Designing a nanobody against a Bro-N domain-containing protein

A valine one step from the end of the chain marks this site on a Bro-N domain-containing protein from Bacteroidales, offering a binder both a greasy side chain and backbone groups for hydrogen bonding. The sequence shown may be a single domain of that protein. Every structure and outcome here is computed rather than measured, so even the most believable effect on binding remains a prediction.

Target sequence: MTGLYLKETAKLFDIVDLTICCSLYKICNGNQFEHMKGTDFVDFMNLKEVSRPVVVRHRENSRVCYLLYVVSKEIMNESLAKEWIQHMLEQCKISPGYYKSHYRDALNSGTGETNAQFVKAIEKAIEKAKSVK

Starting nanobody (VHH): EVQLVESGGGVVQPGGSLRLSCAASGFTFSEYIMSWVRQAPGKGPEWVSSISGDSDIILYADSVKGRFTISRDNSKNTLYLQMNSLRPEDTALYYCAKEVSRSRFRSGYSSQGTLVTVSS

Modelled complex:
């Protein structure tokens, strides 16, 4: 009984679940983002102060936009999800206009194998993280 | 049935060291993020550290960075916490947890914990 209560109150990552953050870090670190520590990635994903600015790698903005879009769907409160996207875009130095125009670009079948592989990897990672019981 | 059994707690003086162990059974240990959580007397639970299944992601609370080291041995289904330079504020009941997802009110399963007392 007490162990179950402790587990419920021990969760520190209340915006984006730790299992999701860890799965995405493995895929995105060094690929969509310049290398960062796992702690910084978890803090970044939860709108906490990071020790170093997050840097989106050259030509990865549209894939980062897709990433933000699909993660936002895992944030249960719609108002929080919208605020989360705004803060994440600011940290990534991606304009809201760019996001609005490009967040679906990775889904277009004509955008090449790299986008298809990225979309598949992100979706699989999130679904796997969500199924951890 | 998931079981997590903590051990290695005890009474130590400030500056001392302890190594906690958590024996896991009932699940594929190597596939799960594992965490240490502590609860000091009169306080709520505090996350201490987490480690991914293959140990490639390791996270620490600011209060323990540089003093505590989380590790795991997947061949023995065992999670460890090496605690060095212990302080009186580290006094707490320490629990290991199997991290689970999609529960806003749950992060995993742990039963009893192991008590660490740091005092003169």
């Amino acid at each position: 009984m007490t162990g179950l209560y402790l587990k419920e109150t021990a969760k520190l990552f209340d915006i984006v679940d730790l299992t999701i953050c860890c799965s995405l870090y493995k895929i995105c670190n060094g690929n969509q983002f310049e290398h960062m520590k796992g702690t910084d990635f978890v803090d970044f994903m939860n709108l906490k102060e990071v020790s170093r600015p997050v840097v989106v790698r050259h030509r990865e903005n549209s894939r980062v936009c897709y990433l933000l879009y699909v993660v936002s769907k895992e944030i249960m409160n719609e108002s929080l999800a919208k605020e989360w996207i705004q803060h994440m875009l600011e940290q990534c130095k991606i304009s809201p206009g760019y996001y609005k125009s490009h967040y679906r670009d990775a889904l277009n079948s004509g955008t090449g194998e790299t986008n298809a592989q990225f979309v598949k990897a992100i979706e699989k990672a999130i679904e796997k993280a969500k199924s951890v019981k | 049935e998931v079981q997590l059994v903590e051990s290695g707690g005890g009474v130590v003086q400030p500056g001392g060291s302890l190594r906690l162990s958590c024996a896991a059974s009932g699940f594929t240990f190597s596939e799960y993020i594992m965490s240490w959580v502590r609860q000091a007397p009169g306080k709520g639970p505090e996350w201490v550290s987490s480690i991914s299944g293959d140990s490639d992601i390791i996270l620490y609370a600011d209060s323990v960075k540089g003093r505590f080291t989380i590790s795991r041995d997947n061949s023995k289904n065992t999670l460890y916490l090496q605690m060095n330079s212990l302080r009186p504020e580290d006094t707490a009941l320490y629990y290991c947890a199997k991290e689970v997802s999609r529960s806003r009110f749950r992060s995993g399963y742990s039963s009893q914990g192991t008590l660490v007392t740091v005092s003169s």

Numbering runs sequentially along each chain, without an antibody scheme. At the start, binder Tyr32, Lys98, Val100 and Ser101 meet the target's tail, which ends in that valine, Val132, and Lys133. Binder Ile33, Ile57 and Leu59 cover a helical face, while binder Asp54 and Asp56 pair with target Lys26. Each mutant is made from and compared with the incumbent, the best design so far.

1. What does S101T do? It scores below the starting design. Binder Ser101, in CDR3, hydrogen-bonds to the backbone of target Ala129 and Lys130, rests against Lys130 and Val132, and pairs its own backbone with that of Val132. Threonine keeps the hydroxyl but adds a methyl group, which may crowd this close arrangement. The mutant cannot be placed reliably on the target, so its contacts are unknown.

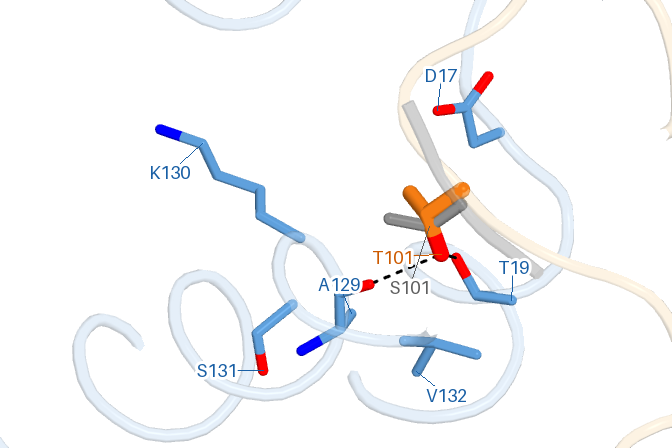
S101T is shown with the old side chain in gray, the new one in orange and target residues, including Ala129, Lys130 and Val132, in blue. Only one of the repeated predictions is pictured each time, with dashes for its possible hydrogen bonds; a bond that most other predictions lack is treated as absent in the text.

2. How does V100D+S103F+S107Y fare? It is a far poorer predicted binder. Binder Val100 lies against target Lys133, binder Ser103 has no lasting partner, and binder Ser107 only grazes target Lys7 and Glu8. An aspartate might seem suited to a neighboring lysine, but no dependable complex emerges to show such a pair. Lost packing or the two new rings could be responsible.

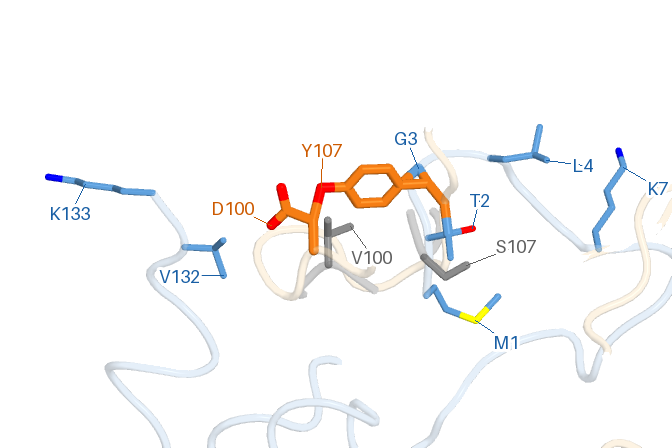
S107Y and V100D appear with target residues including Leu4, Lys7, Val132 and Lys133.

3. What follows from D54S? This swap is predicted to be very harmful. Binder Asp54, in CDR2, forms a salt bridge with target Lys26. Serine is polar but shorter and uncharged, and the mutant's position becomes uncertain. Since nothing else changes, the missing charge pair is the likeliest cause, and nearby binder Asp56 apparently cannot compensate.

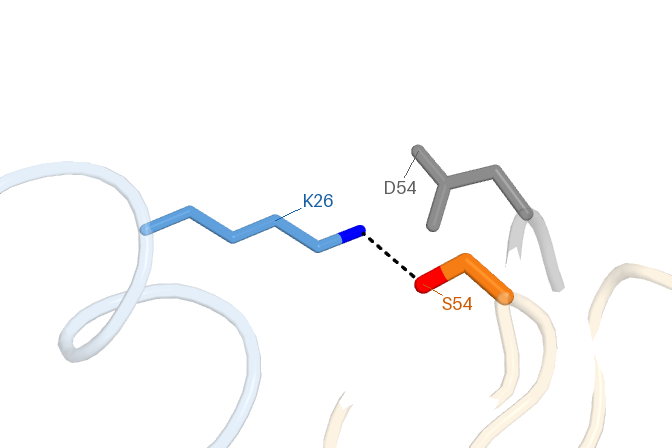
D54S is shown beside target Lys26.

4. Where does I33Y+E99V+S101Q stand? It is far inferior by the score. Binder Ile33 nestles against target Leu18, Thr19 and Cys22, binder Glu99 brushes target Val132, and binder Ser101 bonds to the tail. No trustworthy structure shows what replaces these contacts. Larger residues at 33 and 101 may disturb two close fits at once, though the blame cannot be divided among the three swaps.

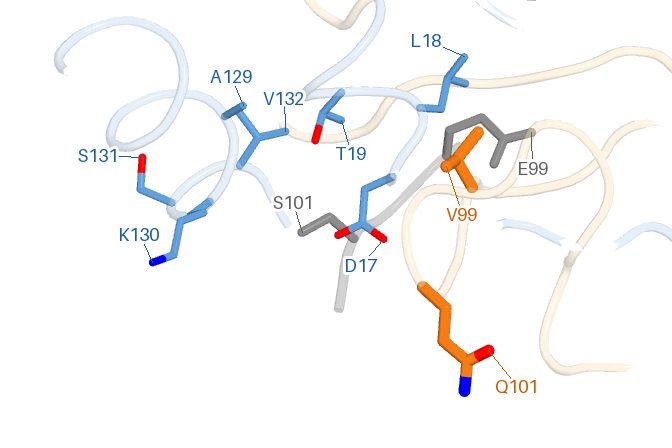
S101Q and E99V are drawn with target residues including Asp17, Thr19, Lys130 and Val132.

5. What happens with L59W+R102Q+R106K? The mutant scores far below the incumbent and has no well-defined binding mode. Binder Leu59 fits among target Leu18, Thr39 and Val42, where tryptophan may be too large. The binder's two arginines make only glancing contact, Arg102 with target Asp17 and Arg106 with target Lys7, Glu8 and Lys11. That makes L59W the natural suspect, but it is not tested alone.

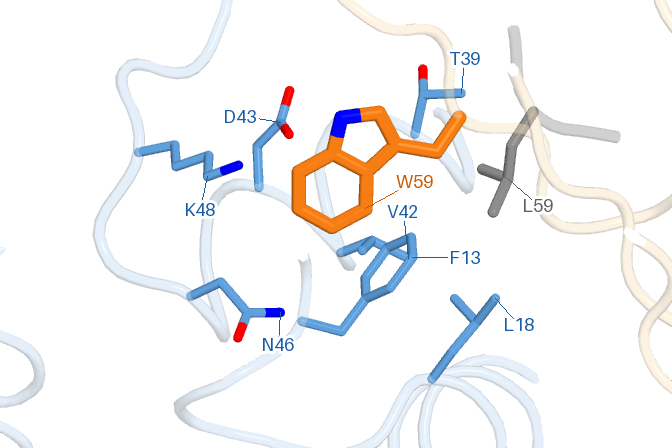
L59W is shown among target residues including Leu18, Thr39 and Val42.

6. How does Y32W compare? It gives a poorer predicted binder. Binder Tyr32, in CDR1, lays its ring against target Val132. Tryptophan is also aromatic, but its wider ring system may not fit beside the tail. The mutant's placement is too doubtful to confirm this.

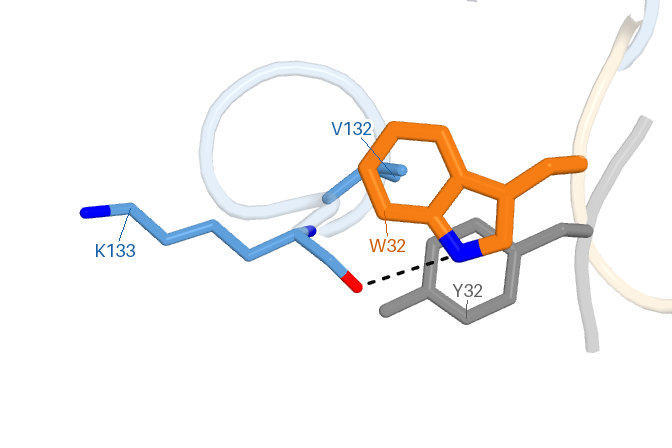
Y32W appears next to target Val132 and Lys133.

7. What is the effect of V100F? It is predicted to be harmful. Binder Val100 leans on target Lys133, a residue whose long hydrocarbon stem can suit a nonpolar neighbor. Phenylalanine is nonpolar too, so size or shape is the more likely problem, although its own contacts cannot be established.

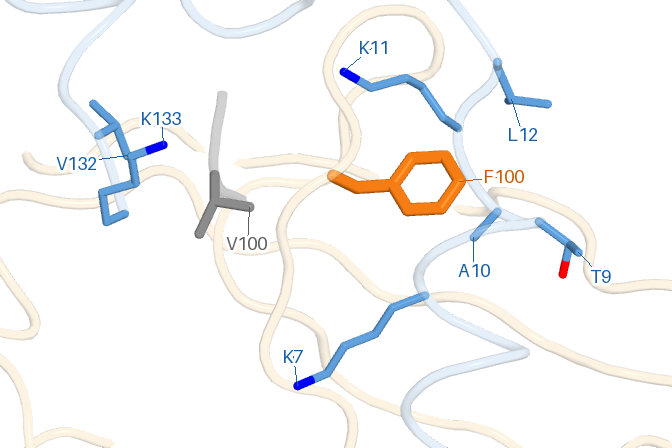
V100F is shown in an overlay of the two designs, with target residues including Lys11, Leu12, Val132 and Lys133.

8. What comes of V100F+S101R+S107A? By the score it is far inferior, and its docking is unresolved. The swap beside target Lys133 returns, now with a long arginine replacing the binder serine that bonds to the tail. The drop exceeds that of V100F alone, which suggests an added cost from S101R, since binder Ser107 hardly meets the target. A contribution from S107A cannot be excluded.

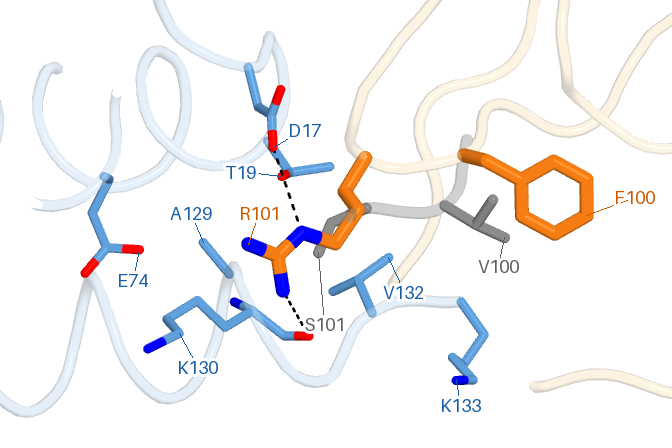
S101R and V100F are drawn with target residues including Glu74, Lys130, Val132 and Lys133.

9. What does I57L change? The mutant scores below the incumbent. Binder Ile57, in CDR2, sits against target Cys22 and Tyr25 on one helix. Leucine has the same atoms but branches farther from the backbone. With no credible complex to inspect, the inference is that this patch responds to shape as well as greasiness.

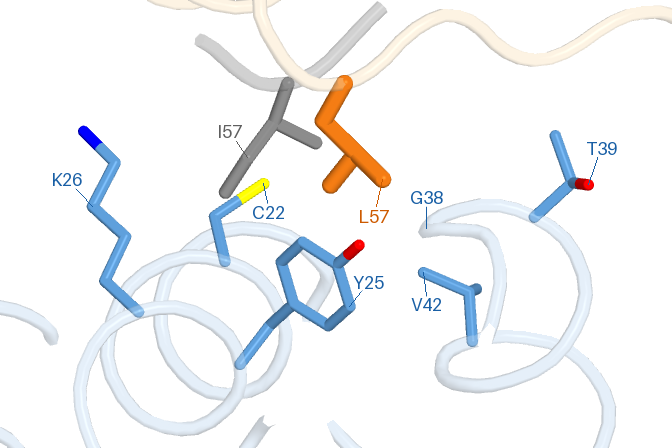
I57L is shown with target residues including Cys22, Tyr25, Gly38 and Val42.

10. How does I33L+D54W+S101N turn out? The combination is predicted to be very harmful. It reshapes the binder's contact with target Leu18, Thr19 and Cys22, removes an acid facing target Lys26, and replaces the hydroxyl at the tail with a larger amide. The new contacts are undetermined. D54S suggests that losing the acid could suffice, but all three swaps may contribute.

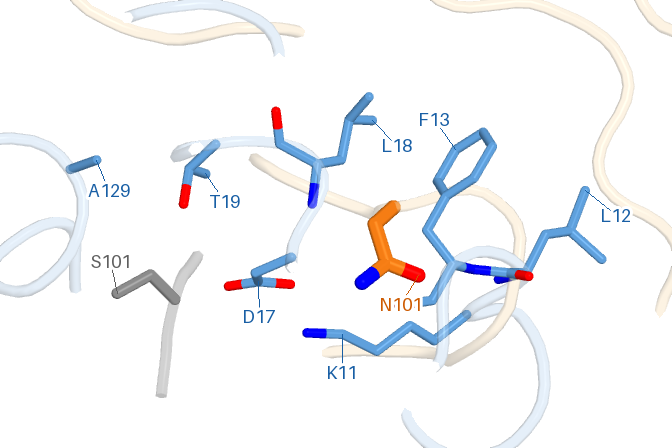
S101N is shown in an overlay of the two designs, with target residues including Asp17, Leu18, Thr19 and Ala129.

11. What about V100L? It is inferior by the score, and no reliable fit to the target appears. Leucine adds just one carbon to the binder side chain that meets target Lys133. Taken with V100F, this suggests that the position prefers valine's compact shape, branched close to the backbone, to a larger hydrophobic group.

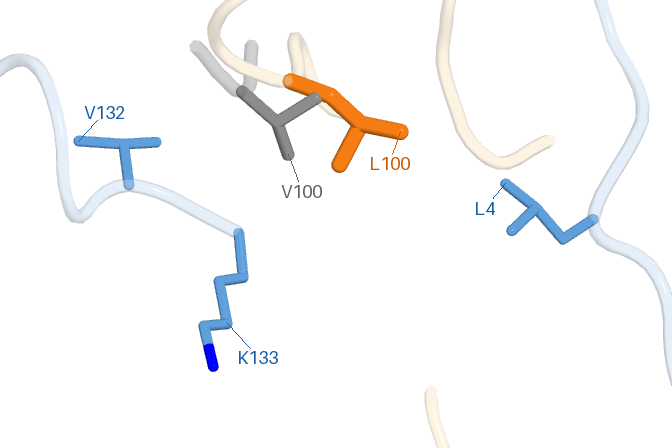
V100L appears with target Leu4, Val132 and Lys133.

12. Where does I58G+S103A+Y109R land? It scores far below the incumbent, with its orientation on the target unsettled. Binder Ile58 only skims target Thr39, and binder Ser103 and Tyr109 have no consistent target partners, so the contacts do not explain the result. One possibility is that glycine loosens the strand carrying binder Ile57 and Leu59.

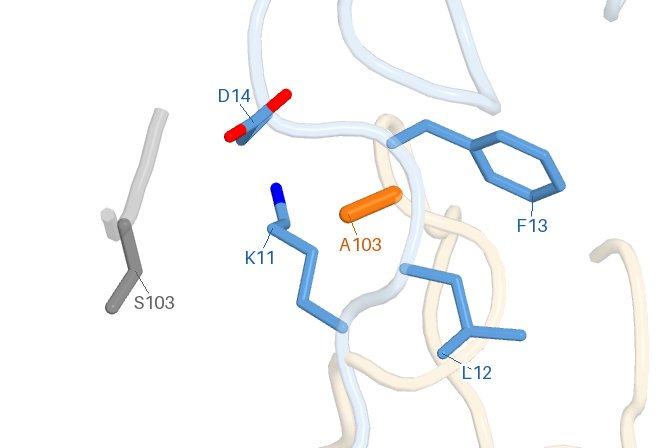
S103A is shown in an overlay of the two designs, with target Lys11, Leu12, Phe13 and Asp14.

13. What results from D56A? The mutant is a poorer predicted binder. Binder Asp56 supplies the other salt bridge to target Lys26, which alanine cannot make, and the modelled complex becomes unreliable. The loss is smaller than with D54S, hinting that Asp54 matters more, although the replacements differ.

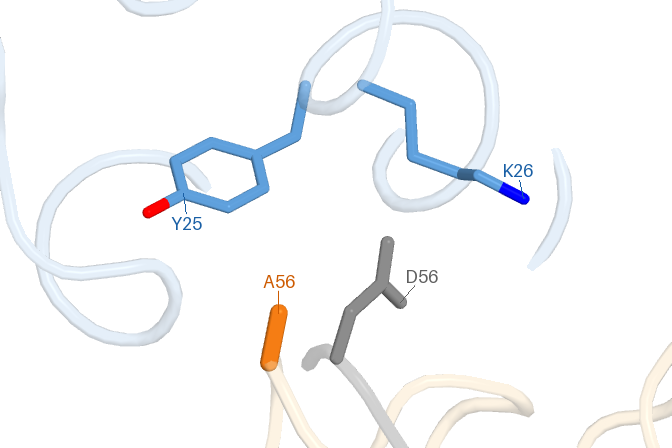
D56A is drawn beside target Tyr25 and Lys26.

14. How does E99V+R102Y+R106G fare? It scores far above the starting design and becomes the incumbent, carrying all three swaps forward. Where binder Arg102 only grazed target Asp17, Tyr102 rests against it and makes a backbone hydrogen bond to it. Binder Val99 brushes target Val132, as the glutamate did, and also Thr19. Binder Gly106 trades faint contacts with target Lys7, Glu8 and Lys11 for one with Leu6. The nanobody also shifts: its Ser101 gains a hydrogen bond to the backbone of target Val132, its Arg104 forms a salt bridge with target Asp14, and its Trp47 leaves target Leu12. The tyrosine may help seat CDR3, and removing Glu99 may ease the approach to an acidic stretch of the target, but no single swap can claim the gain.

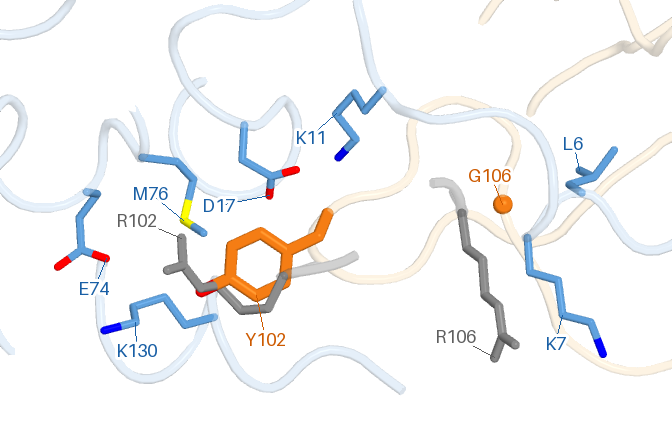
R102Y and R106G appear with target residues including Leu6, Lys11, Asp17 and Lys130.

15. What does K98E do? It is predicted to be very harmful, so the incumbent stays. Binder Lys98, at the base of CDR3, hydrogen-bonds to the backbone of target Lys133. Glutamate cannot donate that bond and might be repelled by the carboxylate ending the chain shown. This remains an inference, since the mutant finds no convincing position.

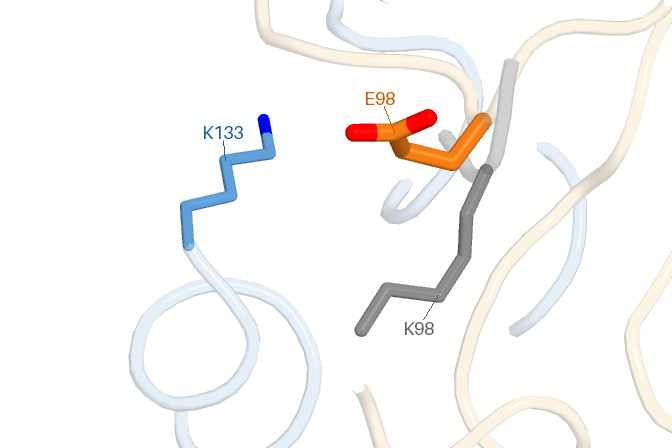
K98E is shown next to target Lys133.

16. What follows from G106R? The mutant is a better predicted binder and becomes the incumbent. Binder Gly106 scarcely reached target Leu6, whereas the restored arginine forms a salt bridge with target Asp14 and lies against Leu18, though it also nears the like charge of target Lys48. Binder Arg104 gives up its bridge to Asp14 and settles on target Phe13, and binder Phe105 now meets target Leu12. Packing is lost between binder Asp56 and target Tyr25, and between binder Ile57 and target Val42. Arginine made only faint contacts here at the start, so the swaps at 99 and 102 appear to have given it a more useful setting.

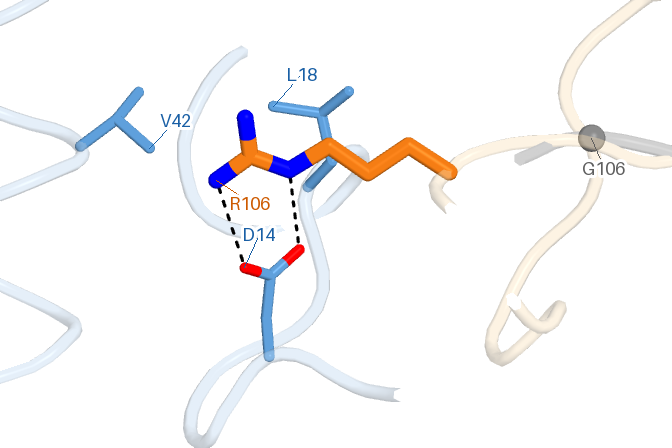
G106R is shown in an overlay of the two designs, with target Asp14, Leu18 and Val42.

The best design overall is mutant 16, which differs from the start only by E99V+R102Y. It scores far above the starting nanobody, and its interface is predicted with confidence. The two swaps share the credit, since neither is tested alone.

Final sequence: EVQLVESGGGVVQPGGSLRLSCAASGFTFSEYIMSWVRQAPGKGPEWVSSISGDSDIILYADSVKGRFTISRDNSKNTLYLQMNSLRPEDTALYYCAKVVSYSRFRSGYSSQGTLVTVSS

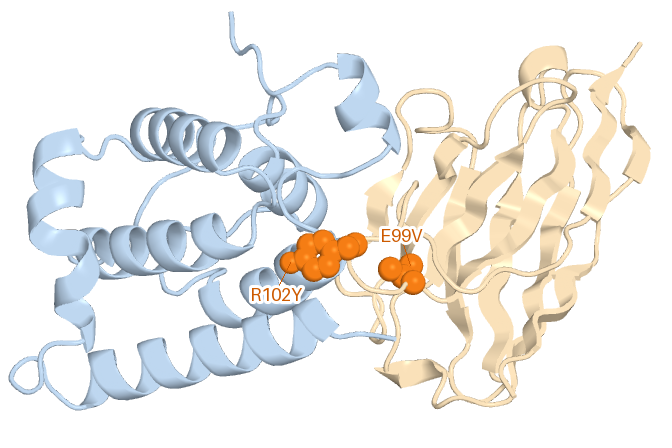
The whole final complex is shown with the target in pale blue, the binder in pale orange and the side chains changed by E99V+R102Y as orange spheres.

The predictions favor a binder that engages three parts of this target. At the tail, from target Ala129 to Lys133, they favor a small hydroxyl residue at binder position 101 and a positive hydrogen-bond donor at 98, both directed at the target's backbone, supported by tyrosine at 32 and a compact valine at 100. On the helical face, they favor aliphatic binder residues, Ile33, Ile57 and Leu59, with acids at both 54 and 56 to meet target Lys26. Along target Leu12 to Leu18, they favor binder Tyr102, accompanied by Val99, against target Asp17, and binder Arg106 paired with target Asp14, while binder Arg104 and Phe105 add packing.

The predictions disfavor removing either acid, reversing the charge at binder position 98, leaving glycine at 106, or adding bulk at 32, 100 or 101. Even swaps as mild as S101T, I57L and V100L lower predicted binding. The predicted gains come from CDR3 positions that begin with only marginal contact, while the closely fitted residues are kept.